Variants of a nanobody against a DUF2288 domain-containing protein

The starting design was a 115-residue nanobody that sat against helices and loops of a DUF2288 domain-containing protein, using all three CDRs. Every structure and binding effect described here was computed, and none was measured.

Target sequence: MKPGFSAKMPAFLLTDFLRIPPMTDQTSTLYAKLLGETAIIEWKALERFWAKGDLIWVDPNLDLIAVAEAMAENRSEIFAKWRSDGTVGPVSAEQALDLQSRDPEIWAVVVSPFIVIQVKGQEEA

Starting nanobody: QLQLVESGGGLVQAGGSMRLSCAASRNVEYIWVGWHRQAPGKQRELVAKIIAGSTNYADSVKGRFTISRDNTKNTVYLQMNSLKVEDTAVYYCAALTSPSPLTYWGQGTQVTVSS

Predicted complex (target, then binder):
């Protein structure tokens, strides 16, 4: 078994887990589009958007692309739940300071006018 | 950390049905959860996966297996119908995110289909 997504993700897991065989159901066209538009960015490039309130943080245990898709489809009930649970929401000042200090790799995808971000997970060997 | 615990395996006659459960330690609606299986001497293969309202199946099981999720119990199910001897394997629940794959595996549950 090998991880998937070639340039930005383990190729083995993308190939095995997200592979689209001739199955009865498929990943949506919007999901695939958003995944292809997702990129690594540094905090310095995001800081001005944070200052404007345009950054939406996503918990590392959520699929970033599925959250972005739900946002693009205006699924307000699940966003209210995520806001209440603290798993998706605006980047706090405390989080912004942490990101500035650690300068981690950050996945970002635009769902206008917002930028939806998630700190890249560090795979433990 | 996300923990996954499989249950529901056992012995079943060919043509029979069985439901596997994957209990998660937290909500898994918006993370990919999949069932994989590994028969003796063979490589582990994906059987079915689910995220939000989307499901996908391997060709070898489509029409016979159904993956579903109960968000109130944080549990993902694999309903297996019309079981065949070649479905015999250890079945594993796994979860992962995109694009940064945080991957979590359960311990596995044995399914044995006898003729």
């Amino acid at each position: 078994m090998k991880p998937g997504f070639s340039a930005k993700m383990p190729a083995f897991l993308l190939t095995d887990f997200l592979r689209i065989p001739p199955m009865t159901d498929q990943t949506s066209t919007l999901y695939a589009k958003l995944l292809g538009e997702t990129a690594i960015i540094e905090w310095k490039a995001l800081e001005r958007f944070w200052a404007k309130g345009d950054l939406i943080w996503v918990d590392p245990n959520l699929d970033l692309i599925a959250v972005a898709e739900a946002m693009a489809e205006n699924r307000s009930e699940i966003f209210a739940k995520w806001r209440s649970d603290g798993t998706v929401g605006p980047v706090s000042a405390e989080q912004a300071l942490d990101l500035q200090s650690r300068d981690p790799e950050i996945w970002a995808v635009v769902v206008s006018p917002f930028i939806v971000i998630q700190v890249k997970g560090q795979e433990e060997a | 950390q996300l923990q996954l615990v499989e249950s529901g395996g056992g012995l079943v006659q060919a043509g029979g049905s069985m439901r596997l459960s994957c209990a998660a330690s937290r909500n898994v609606e918006y993370i990919w959860v999949g069932w994989h299986r590994q028969a003796p001497g063979k490589q582990r293969e994906l059987v079915a996966k689910i995220i939000a309202g989307s499901t996908n199946y391997a060709d070898s099981v489509k029409g016979r297996f159904t993956i579903s999720r109960d968000n109130t119990k944080n549990t993902v199910y694999l309903q297996m119908n019309s079981l065949k001897v070649e479905d015999t394997a250890v079945y594993y629940c796994a979860a992962l995110t995109s694009p940064s794959p945080l991957t979590y595996w359960g311990q596995g549950t044995q399914v044995t289909v006898s003729s």

Numbering is sequential along each chain, and residues belong to the nanobody unless marked as the target's. Tyr30 in CDR1 and Ser98 in CDR3 made backbone hydrogen bonds with target Asp63 and Leu64, respectively, while Pro99 lay against target Leu64, Ile65 and Trp107. Trp32, His36, Lys49 and Leu96 gathered around target Phe17. Each mutant was compared with its parent sequence, the best design up to that point.

Thr97→Arg with Ser100→Pro had a negative predicted effect. Thr97 had rested on target Asn61, Leu62 and Asp63, and Ser100 had hydrogen-bonded to target Trp107 and the backbone of target Gly121. Proline cannot donate hydrogen bonds, which may have mattered, but the mutant could not be placed reliably on the target.

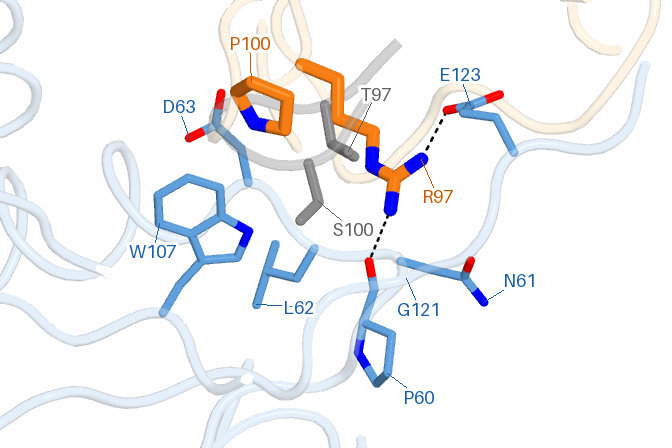
Thr97→Arg and Ser100→Pro near target Asp63 and Trp107, with old side chains gray, new ones orange and target residues blue. Dashes in these pictures mark polar contacts in a single prediction; the text follows the consensus of the predictions, so the two can differ.

With Arg26→Ile and Ser98→Thr, predicted affinity decreased sharply. No dependable complex emerged. Isoleucine could not keep the salt bridge from Arg26 to target Asp59, and the extra methyl of threonine may have crowded the backbone bonds to target Asp63 and Leu64.

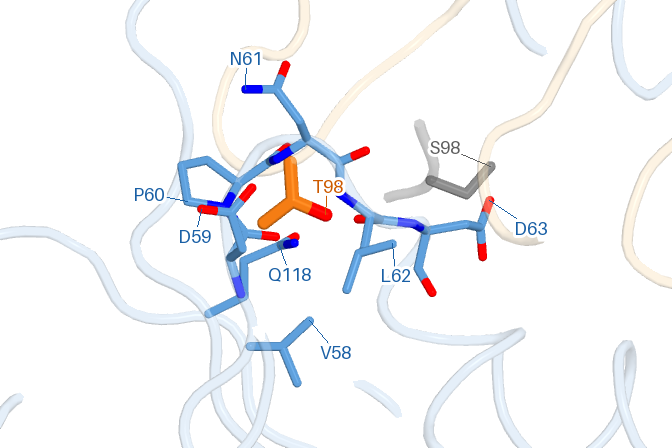
Ser98→Thr laid onto the parent's pose, near target Asn61, Leu62 and Asp63.

Ser54→Lys and Ser98→Gly decreased predicted affinity and left the binding mode uncertain. Ser54 in CDR2 had no stable contact, so suspicion fell on position 98, where a flexible glycine could have loosened the backbone pairing with target Leu64.

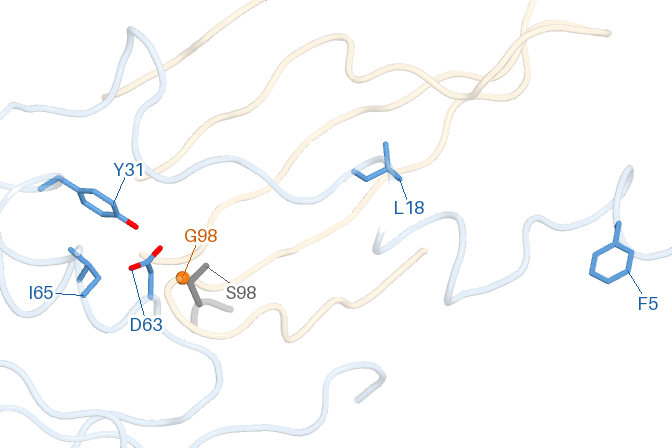
Ser98→Gly with target Tyr31, Asp63 and Ile65.

For Pro99→Ile with Leu102→Phe, the predicted effect was strongly negative. Pro99 had covered a hydrophobic patch, and Leu102 had touched target Pro60 and Gly121. Both replacements were hydrophobic too, yet no convincing complex formed, suggesting that shape or loop stiffness mattered here.

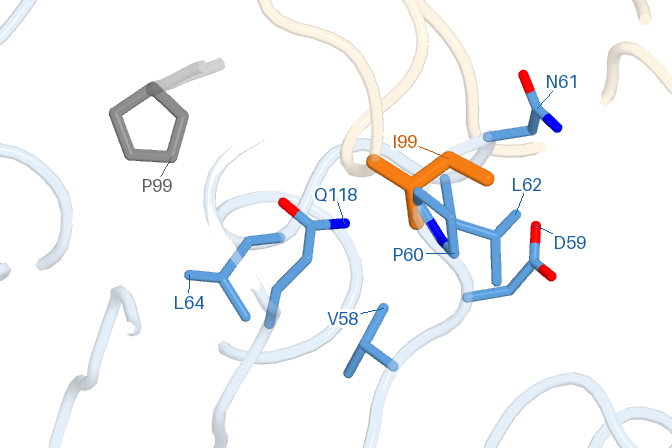
Pro99→Ile overlaid on the parent's pose, near target Leu62, Leu64 and Gln118.

Predicted affinity decreased greatly with Leu96→Met and Pro99→Tyr. Leu96 had leaned on target Phe17, a contact methionine could plausibly keep. Tyrosine may have been too large for the proline's place beside target Leu64 and Trp107, although the model was too uncertain to show this.

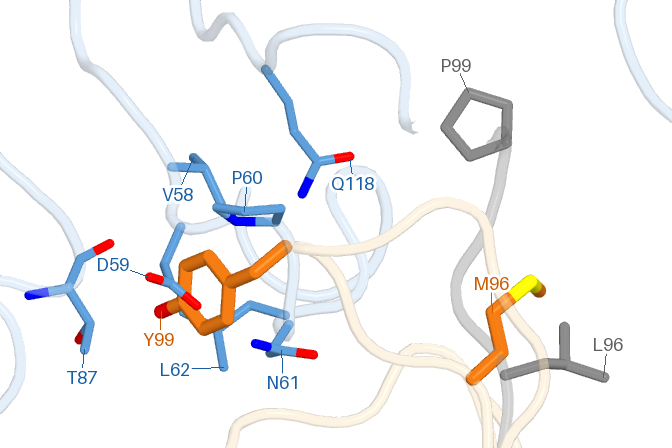
Pro99→Tyr and Leu96→Met laid onto the parent's pose, with target Pro60, Asn61 and Leu62.

Thr55→Arg with Pro99→Gly had a large negative predicted effect, and the mutant's position was unresolved. Thr55 in CDR2 had only grazed target Asp25. Glycine removed the proline ring without adding bulk, so crowding could not explain every loss involving position 99. Losing the ring's fit and rigidity could.

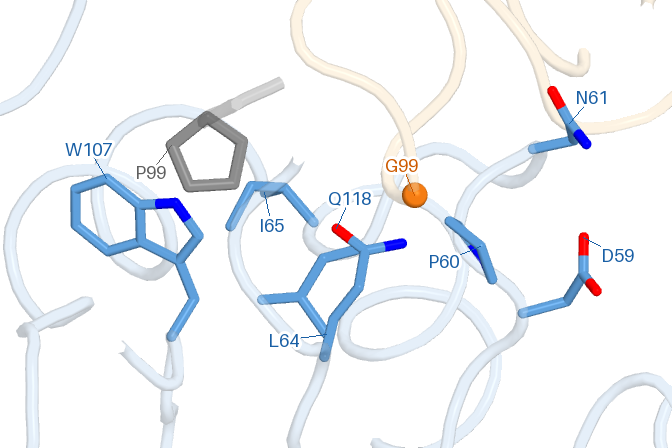
Pro99→Gly overlaid on the parent's pose, beside target Leu64, Ile65 and Trp107.

Combining Tyr30→Leu and Leu102→Phe decreased predicted affinity steeply. Tyr30 had packed against target Ala66, Ile78 and Trp82, a helical surface that the shorter leucine might cover poorly. There was no trustworthy structure to confirm this, and Phe102 had already appeared in another losing mutant.

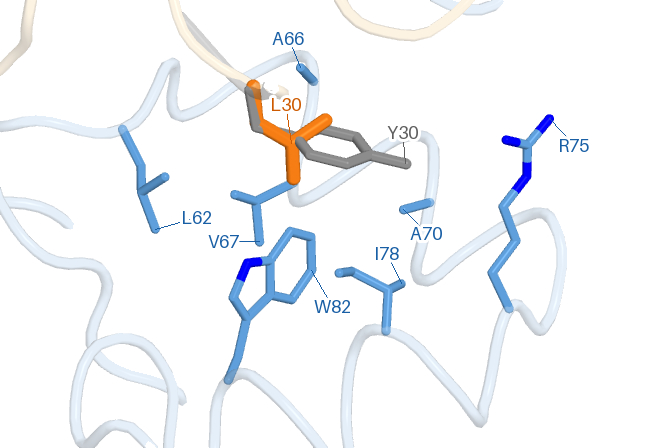
Tyr30→Leu laid onto the parent's pose, among target Ala66, Ile78 and Trp82.

With Tyr57→Ile and Thr97→Arg, predicted affinity increased. Where threonine had only packed against the target loop, Arg97 hydrogen-bonded to the backbone of target Pro60 and Gln122, as suits a long side chain rich in donors. Ile57 kept little of the tyrosine's contact with target Met23. Elsewhere, Arg26 gained a salt bridge to target Glu124 and Ser98 a hydrogen bond to target Tyr31. Arg97 seemed the likelier contributor, though its earlier loss alongside Pro100 showed that the accompanying change mattered. This mutant became the parent sequence.

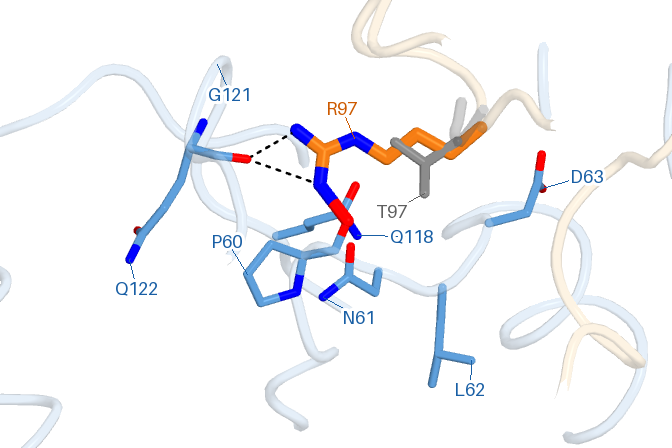
Thr97→Arg with target Pro60, Asp63 and Gln122.

Gly53→Asp and Leu96→Tyr had a positive predicted effect. Gly53 had made no lasting contact, whereas Asp53 gave CDR2 a salt bridge to target Arg75. Leu96 in this parent had touched target Leu14, Phe17 and Leu18, and Tyr96 retained only the phenylalanine contact. The new charge pair was therefore the more plausible source of the gain. Both changes were carried forward.

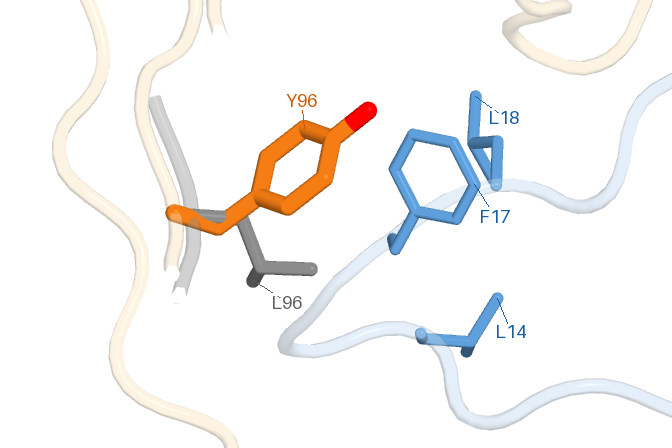
Leu96→Tyr beside target Leu14, Phe17 and Leu18.

Pro101→Asn with Tyr104→Arg left predicted affinity essentially unchanged. Neither residue at position 101 engaged the target steadily. Arg104 turned a glancing contact with target Glu123 into a salt bridge, while Tyr96 lost its packing on target Phe17, and these effects may have cancelled. The parent sequence was retained.

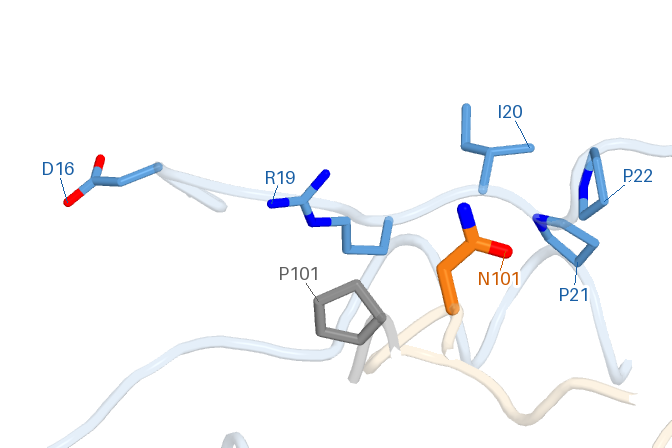
Pro101→Asn with target Asp16, Arg19 and Ile20.

The predicted effect of Ile31→Tyr and Lys49→Trp was strongly negative. Ile31 in CDR1 had brushed target Asn61 and Asp63, and Lys49 in CDR2 had lain against target Phe17. Either aromatic replacement may have been too bulky, but no reliable arrangement was found to distinguish them.

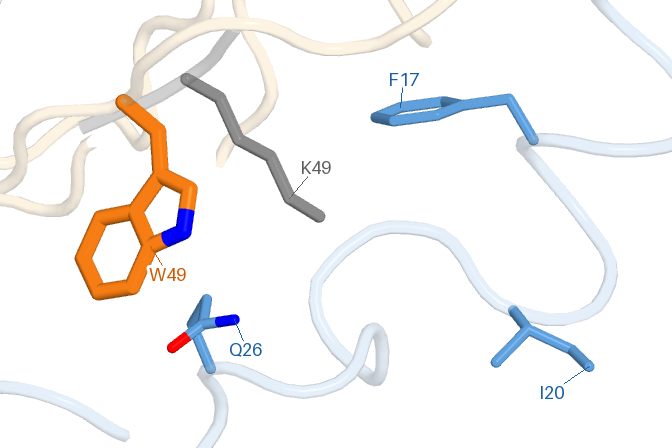
Lys49→Trp near target Phe17, Ile20 and Gln26.

Tyr30→Leu with Asn56→Asp decreased predicted affinity greatly, and the nanobody sat differently. Leu30 kept the backbone bond to target Asp63 but packed on target Asn61 and Leu62, leaving the helical surface that tyrosine had covered. Asp56 lost the asparagine's contact with target Gln26 and hydrogen bond to target Thr27. Either loss could have contributed.

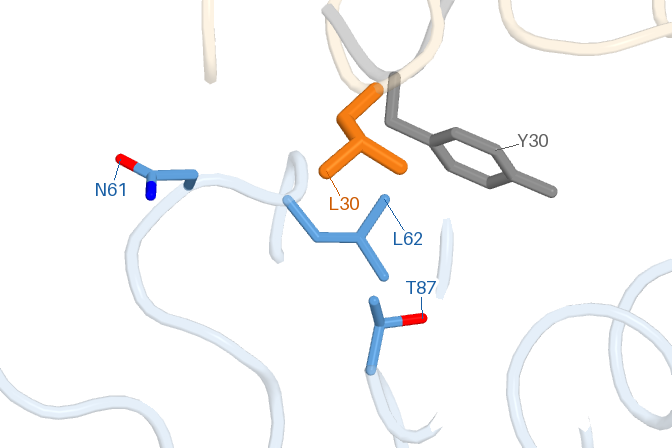
Tyr30→Leu with the old binder laid onto the new pose, near target Asn61, Leu62 and Thr87.

For Tyr30→Phe and Ser100→Arg, the predicted effect was very negative, with no settled binding mode. Phenylalanine kept the ring that had met target Ile78 and Trp82 but lacked the hydroxyl. Arginine added bulk and charge where Ser100 had by then only skimmed target Trp107 and Gly121. The old contacts did not explain so large a loss.

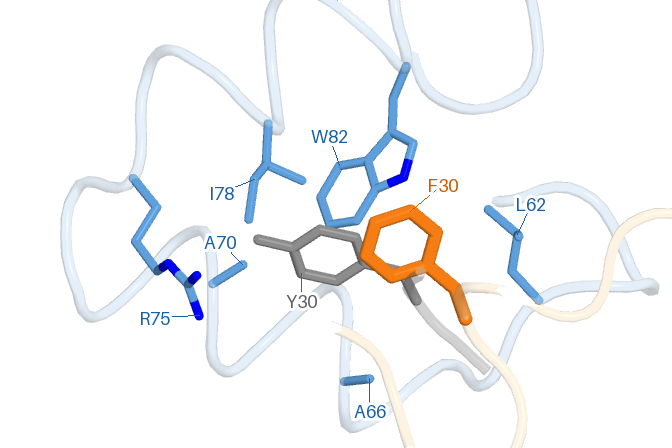
Tyr30→Phe among target Ala66, Ile78 and Trp82.

A large decrease in predicted affinity followed Ser98→Met and Ser100→Pro. Methionine lacked the hydroxyl with which Ser98 had bonded to target Tyr31, and proline may have bent CDR3 away from target Asp63 and Leu64. The mutant's own contacts could not be established.

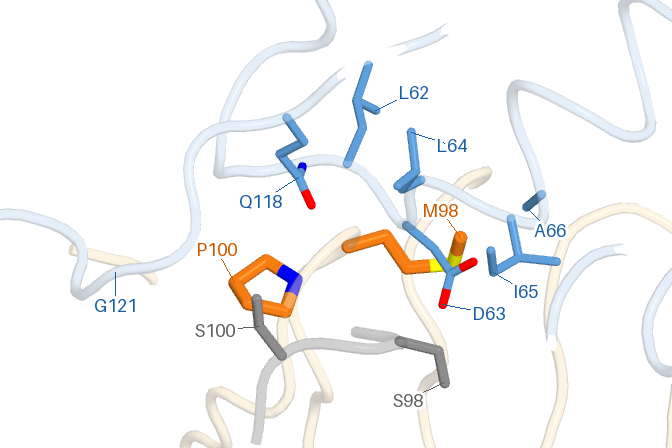
Ser98→Met and Ser100→Pro overlaid on the parent's pose, with target Asp63, Leu64 and Gly121.

Ala52→Gly with Thr103→Ile increased predicted affinity. Neither new residue made a persistent contact, and of the old pair only Thr103 had lightly touched the target, at its Phe17. The nanobody shifted, bringing Ser98 against target Ile65 and taking Asn56 off target Gln26. The benefit was presumably indirect, since contacts at the changed positions did not account for it. Both changes entered the parent sequence.

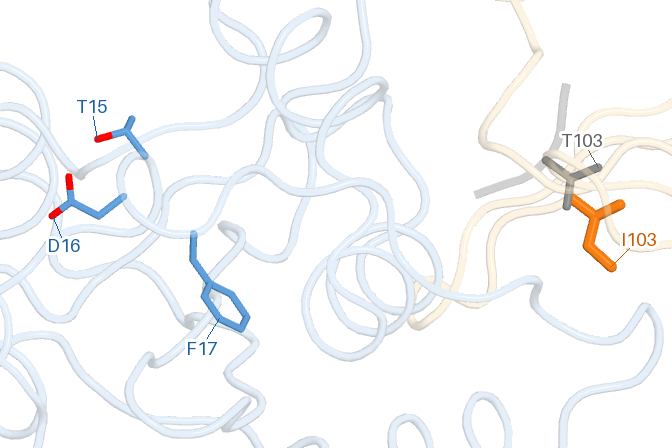
Thr103→Ile near target Thr15, Asp16 and Phe17.

Ile31→Val and Ser98→Val had a strongly negative predicted effect and gave no credible complex. Ile31 had by then packed on target Leu62, which a shorter side chain might reach less well. Val98 put a branched, nonpolar group where serine had hydrogen-bonded to target Tyr31 and fitted against target Ile65.

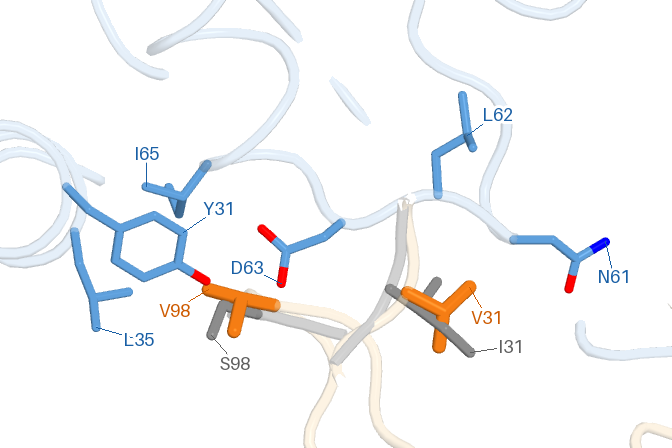
Ser98→Val and Ile31→Val laid onto the parent's pose, with target Tyr31, Leu62 and Ile65.

With Tyr30→Leu and Ser98→Ala, predicted affinity decreased sharply, and the placement was uncertain. The changes removed the ring that had met target Ile78 and Trp82 and the hydroxyl that had bonded to target Tyr31. Leu30 had appeared in other large losses, so the cost of alanine itself remained unclear.

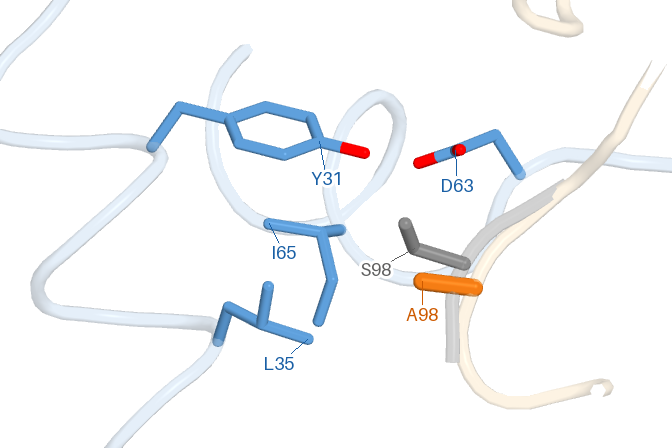
Ser98→Ala overlaid on the parent's pose, near target Tyr31, Asp63 and Ile65.

The best design overall carried Ala52→Gly, Gly53→Asp, Tyr57→Ile, Leu96→Tyr, Thr97→Arg and Thr103→Ile. Its predicted affinity was far above that of the start, and its interface was modelled with confidence.

Final nanobody: QLQLVESGGGLVQAGGSMRLSCAASRNVEYIWVGWHRQAPGKQRELVAKIIGDSTNIADSVKGRFTISRDNTKNTVYLQMNSLKVEDTAVYYCAAYRSPSPLIYWGQGTQVTVSS

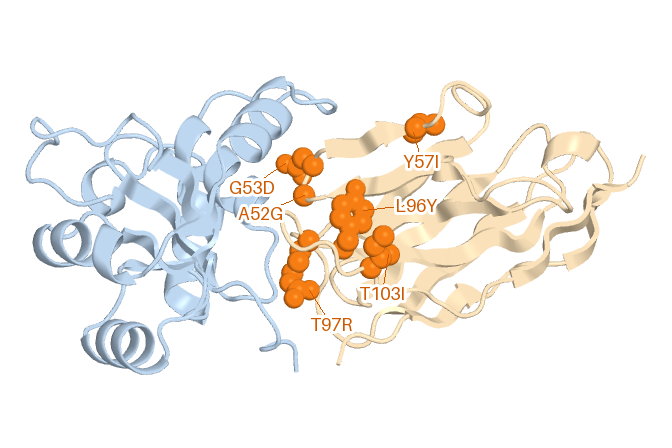
The whole final complex, with the target pale blue, the nanobody pale orange and side chains that differ from the start as orange spheres.

The predictions favored a binder that held target Asp63 and Leu64 through backbone hydrogen bonds and fitted closely around them. That meant tyrosine at position 30 against target Ile78 and Trp82, a small hydroxyl-bearing serine at 98 beside target Tyr31, and a compact, rigid proline at 99 on target Leu64 and Trp107. Trp32 and Ile51 added packing on target Tyr31 and Ala66, respectively, but were never varied. Around this core, the favored design offered complementary polar groups: Arg97 to the backbone of target Pro60, Asp53 to target Arg75 and Glu29 to target Lys81.

The predictions disfavored every mutant that replaced Tyr30, Ser98 or Pro99, even conservatively. They also went against those with proline or arginine at 100, phenylalanine at 102, or large aromatics at both 31 and 49. Because all changes came in pairs, these preferences for single positions remained inferences.